Review of a minibinder against a bacterial Arc-like DNA binding domain-containing protein

The surface covered on this bacterial Arc-like DNA binding domain-containing protein was largely helical, a stretch of hydrophobic side chains with charged residues around it. The starting binder, 93 residues long, met it with three helices.

Target sequence: MAERKAISLRLDPAVHDAIARWAADDLRSVNAQIEVILRDGLRRAGRLSNNTGELPKRGRPRKDAAKSNDA

Starting binder: MSSLEELRALFARGFREGFSEPFDEFDEALDRADEDDESGDSEEDVDEALDKLVEAASEQMNRFFRRHRPPPRDALLVLRAFADAFAEFAAES

A model of the two together, with the target as the first chain:
Amino acid sequence: MAERKAISLRLDPAVHDAIARWAADDLRSVNAQIEVILRDGLRRAGRLSNNTGELPKRGRPRKDAAKSNDA
Amino acid sequence: MSSLEELRALFARGFREGFSEPFDEFDEALDRADEDDESGDSEEDVDEALDKLVEAASEQMNRFFRRHRPPPRDALLVLRAFADAFAEFAAES
Repeated sequence: MAERKAISLRLDPAVHDAIARWAADDLRSVNAQIEVILRDGLRRAGRLSNNTGELPKRGRPRKDAAKSNDA
Repeated sequence: MSSLEELRALFARGFREGFSEPFDEFDEALDRADEDDESGDSEEDVDEALDKLVEAASEQMNRFFRRHRPPPRDALLVLRAFADAFAEFAAES
């Protein structure tokens, strides 16, 4: 569902340039590149369960012990 | 390359100081999506929480570039350090 709309980010020009250079390899917008970076980090941490073919095998048993303790 | 490790450490501190609240909201939204049979609303909550993480990330990068003003040739290294530090933060949280 494409309910996500472009977020109006206030980027320093140097930040914009840096992200645009990274994003140019994949023809992404700057906002999309930031999201890709964060989604990749979440996926590596086992927090993103989008079912992109590979489930978190380690299951990162944070066990919610920290979460259920009002983390 | 020693500056890469310093950049990672700097960003890790920034994540702990500036990302705890939006990350907790994101983590709670994920947990609700897993347990909630009233699907739909939970997916929208996850999207909103992700948007807040994107905003926080942009603010942290703005702060870093304004303070440190890395030369353009180092920009990709800075962003890579940012991405690695975030992945470590997400794994620890």

All structures and outcomes here were computed, and none was measured. Each design was made from the best one so far, called the parent sequence, and compared with it. Swaps always refer to binder residues.

1. V54K replaced a helix 2 valine that lay against target I7, L9, I34, E35 and L38. The swap was predicted to make the binder bind better. The lysine kept all those partners but I7, and added a hydrogen bond to target N31 and a salt bridge to E35. Its long stem probably suited the hydrophobic patch while its amine reached the polar edge. Although binder L50 lost target R39 and binder P72 lost its backbone hydrogen bond to target R21, V54K was carried forward.

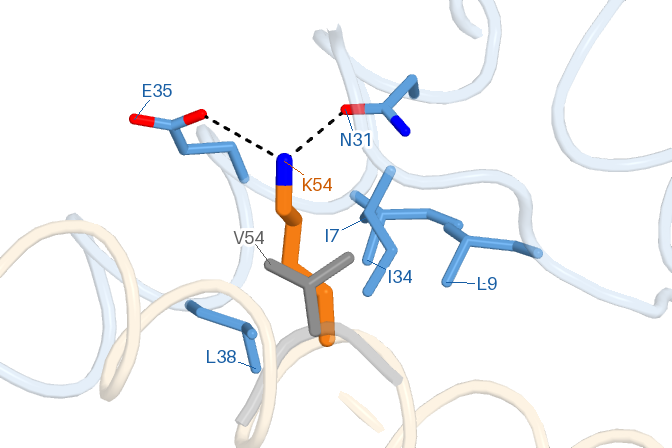
V54K is shown among target I7, L9, N31, I34, E35 and L38, with the old side chain gray, the new one orange and target residues blue. Only one of the repeated predictions is pictured each time, with dashes for its possible hydrogen bonds; the text goes by what most predictions agree on, which may be fewer bonds.

2. D31K reversed the charge of a helix 1 residue with no lasting target contact. It seemed inconsequential for predicted binding. The lysine found no steady partner either, and the parent sequence stood.

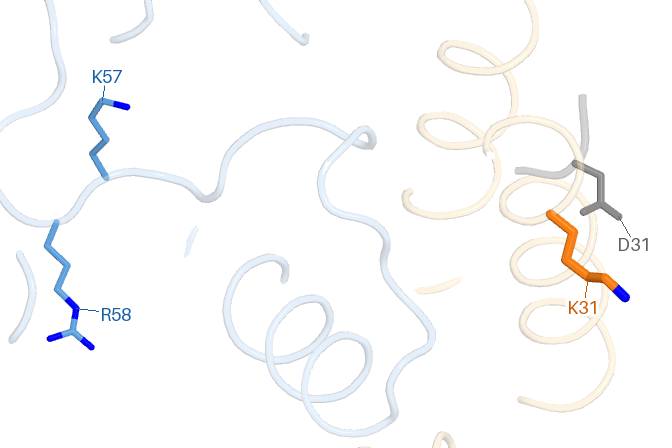
D31K is shown with target K57 and R58.

3. A75F enlarged a helix 3 alanine that only grazed target A18. It produced no net change in modelled binding. The ring rested on target D17, A18 and R21, and binder V46 picked up target L55. Covering such charged surroundings with a hydrophobic ring may have offered little, and the swap was not kept.

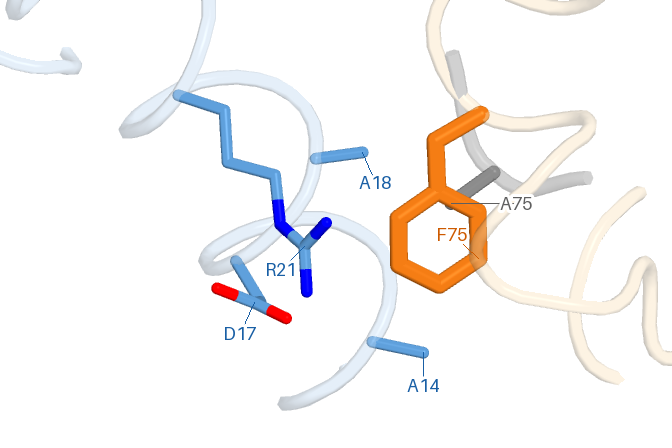
A75F is shown with target A14, D17, A18 and R21.

4. L50M+P72R changed a helix 2 leucine lying against target E35 and a helix 3 proline that by then had no steady partner. Predicted recognition of the target was better. The methionine reached target E35, L38 and R39. The arginine formed a salt bridge with target D17, and it leaned on target R21 and made a backbone hydrogen bond to it despite their like charges. Either the wider packing or the new polar contacts could have been responsible, and both swaps were kept.

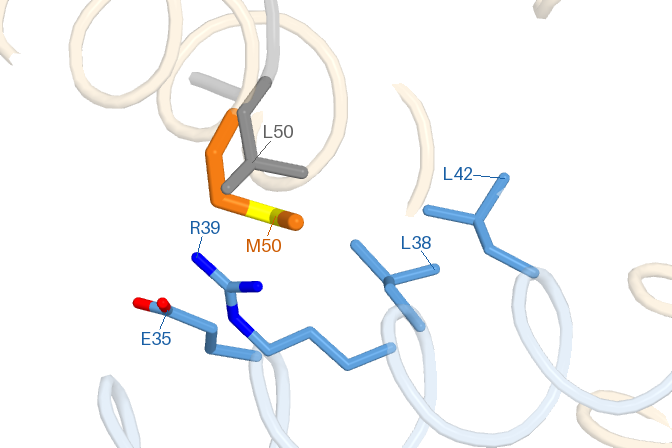
L50M is shown with target E35, L38, R39 and L42.

5. D51F replaced a helix 2 aspartate that formed a salt bridge with target R4 and touched I7. The variant was predicted to be a worse binder than the parent sequence and was dropped. The ring lay on target I7 and L9, but the bridge was gone, and binder E55, M61 and F82 lost target I7, I34 and L38, respectively. The added hydrophobic contact apparently could not repay those losses.

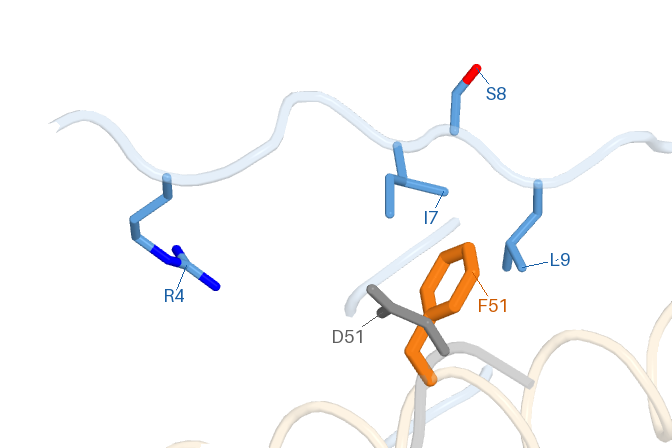
D51F is shown with target R4, I7, S8 and L9.

6. A33K+D34E altered neighbors in helix 1, of which only the aspartate brushed the target, at N51. Computed affinity turned out about the same. The faint contact passed to the lysine, suggesting that both positions were peripheral. The parent sequence stayed as it was.

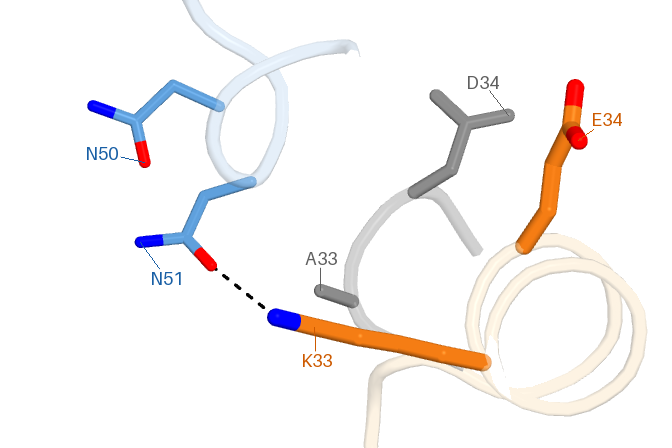
A33K+D34E is shown with target N50 and N51.

7. D37G+D51E+A90I changed a loop aspartate with no steady partner, the aspartate contacting target R4 and I7, and a helix 3 alanine with a backbone hydrogen bond to target R47. Together the swaps were predicted to make binding far worse, and none was kept. The binder could not be placed reliably, so its new contacts were unknown. Crowding by the isoleucine, a looser loop or a displaced carboxylate could each have contributed.

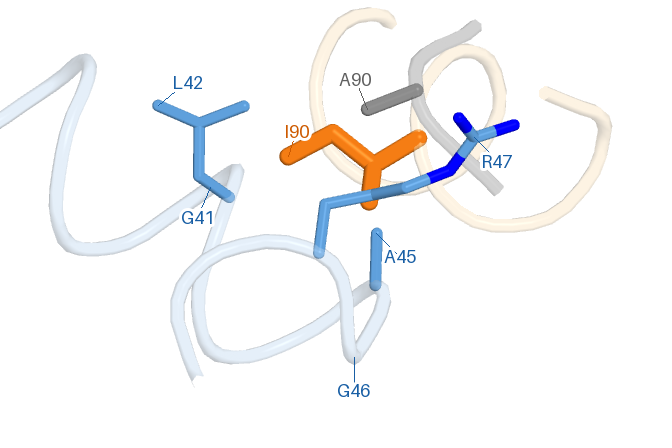
A90I is shown with target G41, L42, A45, G46 and R47, with the variant superimposed on the earlier design's pose.

8. E48K+D51K+E92D changed that same R4-binding aspartate and two glutamates, at 48 and 92, that skimmed target R4 and R47, respectively. The combination seemed strongly unfavorable to predicted binding and was discarded. None of the new residues held a target contact, and binder K54, E55 and A75 lost target L9, I7 and A18, respectively. Reversing the charge at 51 was a plausible cause, though it was not tested alone.

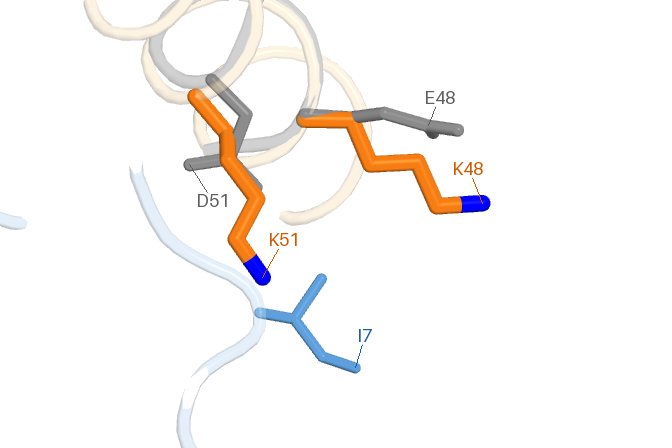
E48K+D51K is shown with target I7, with the old binder superimposed on the new pose.

9. D34E+E59R+L76R changed the aspartate grazing target N51, a helix 2 glutamate without a steady partner, and a helix 3 leucine resting on target W22. The set produced a gain in modelled binding and was carried forward whole. Binder R76 still lay against W22 and added a salt bridge to target D25, whereas binder E34 merely brushed target S49 and binder R59 held no contact. That made L76R the likeliest contributor, without isolating it.

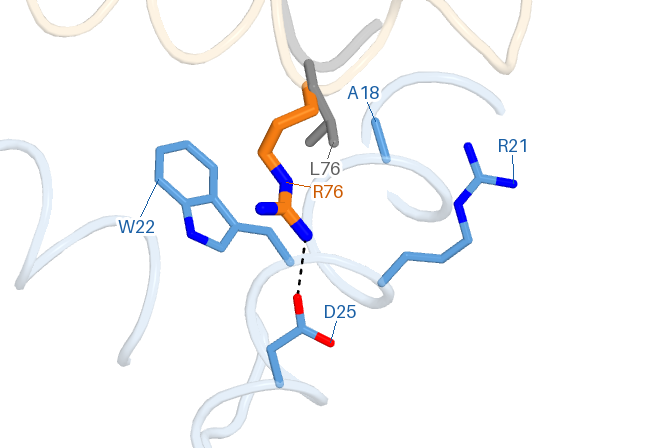
L76R is shown with target A18, R21, W22 and D25.

10. F19M replaced a helix 1 phenylalanine that had no lasting contact with the target. Predicted recognition was poorer, and the swap was dropped. The methionine made no contact either, so the interface did not explain the loss. The ring may have supported the binder's own fold.

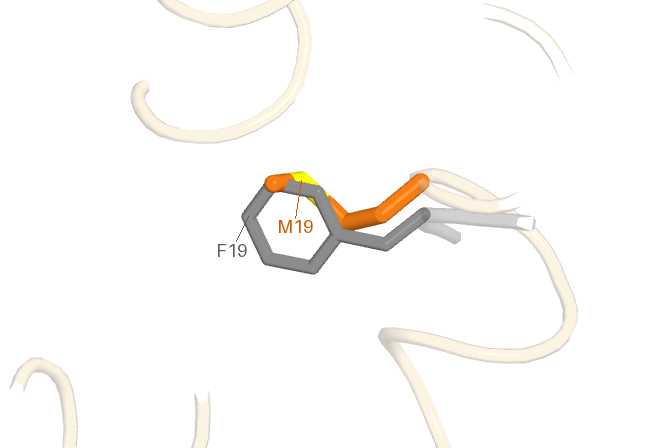
F19M is shown with no target residue near enough to draw.

11. F19M+D27F+R76Q repeated that swap and replaced the helix 1 aspartate paired with target R47 and the arginine on target W22 and D25. The variant was computed to be a worse binder than the parent sequence, which stood. Binder F27 lay against target L42 and R47, but the glutamine held nothing, so both salt bridges were gone. Binder D47, M50 and K54 also lost packing, while binder F26 gained target L55. The missing charge pairs probably mattered, although F19M had already been harmful alone.

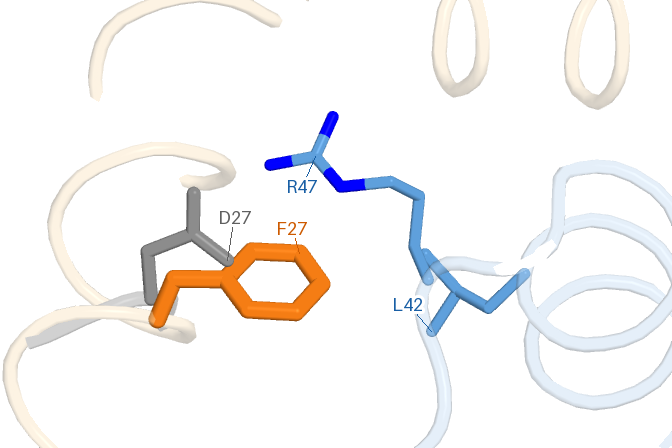
D27F is shown with target L42 and R47, with the old binder superimposed on the new pose.

12. L53F enlarged a helix 2 leucine in light contact with target L38 and L42. Predicted affinity turned out lower, and the leucine stayed. The ring touched the same pair just as lightly, while binder F82 lost target L38. The extra bulk may have disturbed neighboring side chains.

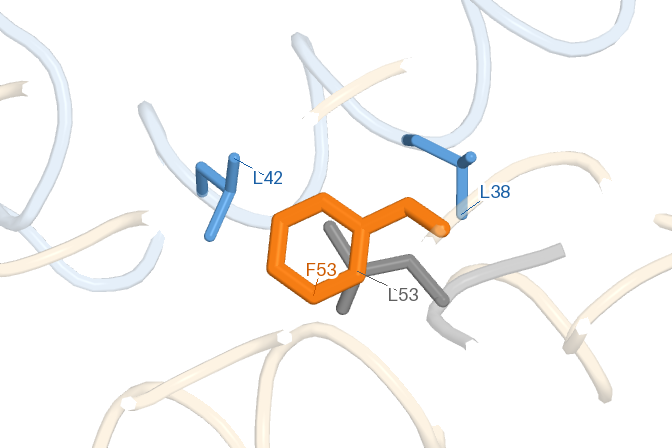
L53F is shown with target L38 and L42.

13. F26M replaced a helix 1 phenylalanine seated on target L42. The swap was predicted to improve binding and was kept. The methionine sat on the same residue, and binder M50 lost target R39, so the contacts gave no clear explanation. A flexible side chain may simply have fitted more easily.

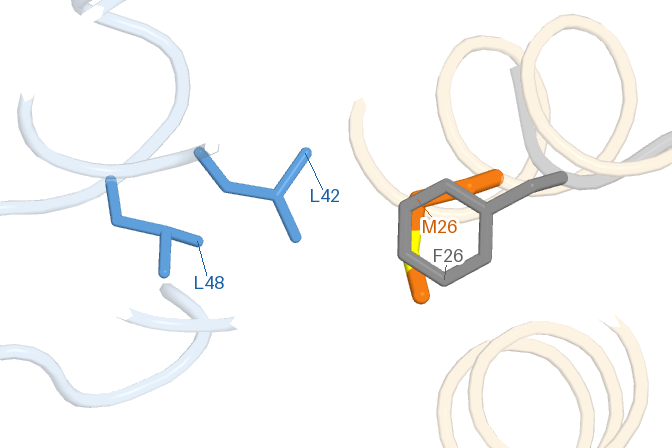
F26M is shown with target L42 and L48.

14. D41A+E48R replaced two helix 2 acids, neither then in steady contact with the target. The pair seemed to make no difference to computed binding. The new residues did not engage the target either, and the design was not adopted.

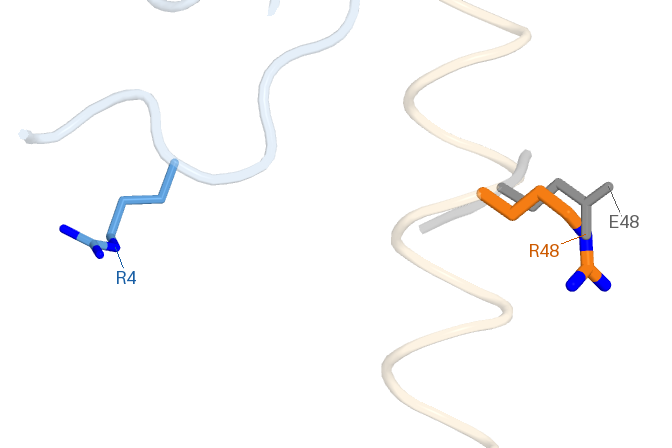
E48R is shown with target R4.

15. D24A+E48R+A75H changed two acids without steady partners, in helices 1 and 2, and the alanine lying on target A18. The set produced a gain in predicted binding and became the parent sequence. The histidine stayed on A18 and the other two remained unengaged, leaving the gain unexplained by contacts. A less negative binder or a fuller fit at 75 might have helped, but no single swap could be credited.

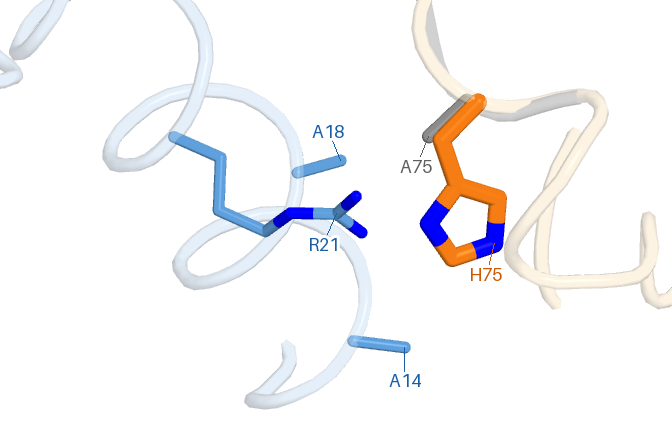
A75H is shown with target A14, A18 and R21.

16. D27L+S58V replaced the aspartate paired with target R47 and a helix 2 serine that lightly touched target L9, R10, L11 and I34. Modelled recognition was poorer, and neither swap was kept. The leucine touched R47 without a salt bridge, and the valine settled on L9 and L11. Binder D47 lost its bridge to target R4, and binder F23 and K54 lost packing against target R47 and N31, respectively. Either the missing charge or a branched side chain in a tight space could have been the cause.

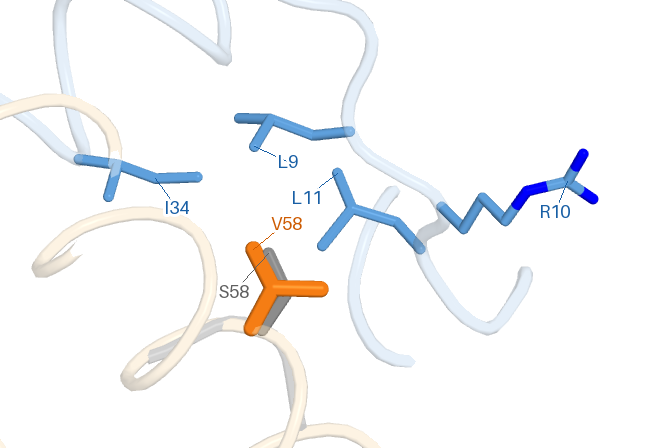
S58V is shown with target L9, R10, L11 and I34.

17. R13E+M26F+S58V changed an unengaged helix 1 arginine, the methionine on target L42 and the same serine. The variant was predicted to bind worse than the parent sequence and was set aside. The glutamate found no partner, the phenylalanine lay on target L42 and L48, and the valine again met target L9 and L11. Binder F82 gained target L38, but binder L30 lost target R47 and L48, and binder K54 again lost packing on target N31. Both designs containing S58V had fared worse, though undoing F26M could also have explained this one.

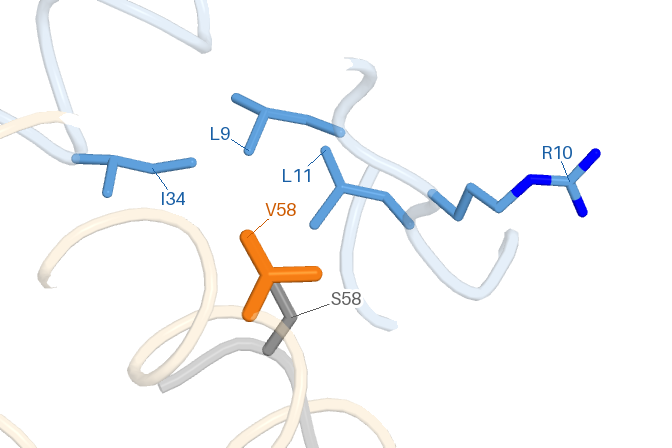
S58V is shown in this design beside target L9, R10, L11 and I34.

18. D47W+K54Y+R76L replaced the binder's salt-bridge partners for target R4, E35 and D25, respectively. Computed affinity turned out far lower, and the design was rejected. The tryptophan lay on target R4, E54, L55 and P56, the tyrosine on target I7, L9, E35 and L38, and the leucine on target W22. All those bridges vanished, as did the hydrogen bond to target N31. Binder M50 lost target E35 and L38, and helix 1 picked up target K57, R58 and R62. Hydrophobic packing apparently could not replace the polar pairings.

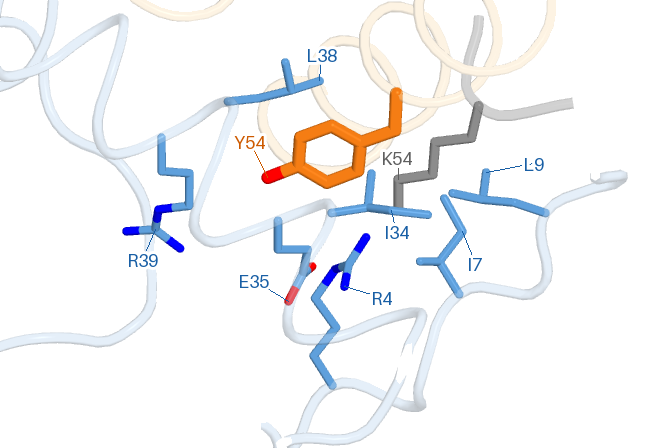
K54Y is shown with target R4, I7, L9, I34, E35, L38 and R39.

19. F64V shrank a helix 2 phenylalanine with no steady target partner. The swap seemed unfavorable to predicted binding and was not kept. The valine made no target contact and binder F82 gained target L38, which did not account for the loss. As with binder F19, the ring may have braced the fold.

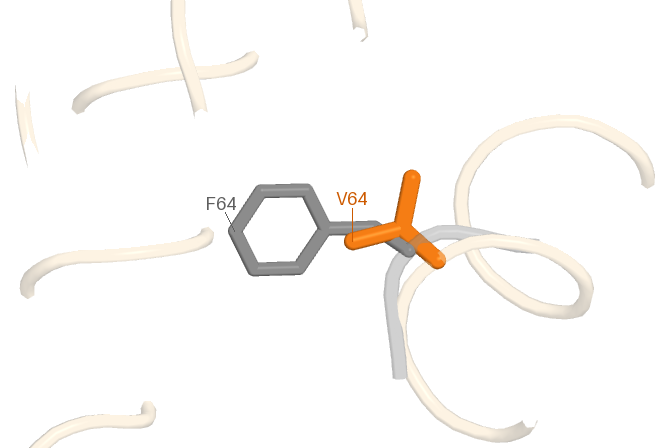
F64V is shown with no target residue near enough to draw.

Design 15 was the best overall, with a confidently modelled interface and far better predicted binding than the start. It carried D24A+F26M+D34E+E48R+L50M+V54K+E59R+P72R+A75H+L76R.

Final binder: MSSLEELRALFARGFREGFSEPFAEMDEALDRAEEDDESGDSEEDVDRAMDKLKEAASRQMNRFFRRHRPPRRDHRLVLRAFADAFAEFAAES

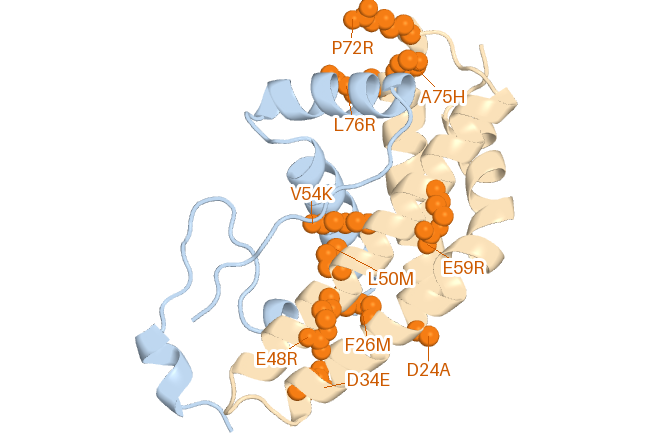
The final complex is shown with the target pale blue, the binder pale orange and side chains that differ from the start as orange spheres.

The predictions favored a hydrophobic center with matched charges around it. Binder F23, M26, M50, A57 and F86 covered the patch around target L38 and L42, while binder M61, F65 and L79 covered the helix bearing target V15, A18, I19 and W22. Binder N62 hydrogen-bonded to the target backbone at R10 and D12, and binder A90 and S93 made backbone hydrogen bonds to target R47. Many of these positions were never varied. The only gains isolated to single swaps were methionine at 26 and lysine at 54, which combined packing with polar bonds to target N31 and E35.

At the rim, the favored designs had arginines at 72 and 76 facing target D17 and D25, aspartates at 27 and 84 facing target R47 and R44, and aspartates at 47 and 51 near target R4 and I7. The predictions disfavored designs that traded salt bridges for hydrophobic bulk, as well as phenylalanine at 53, the loss of the rings at 19 and 64 and, less certainly, valine at 58. Charge changes confined to peripheral positions made little predicted difference.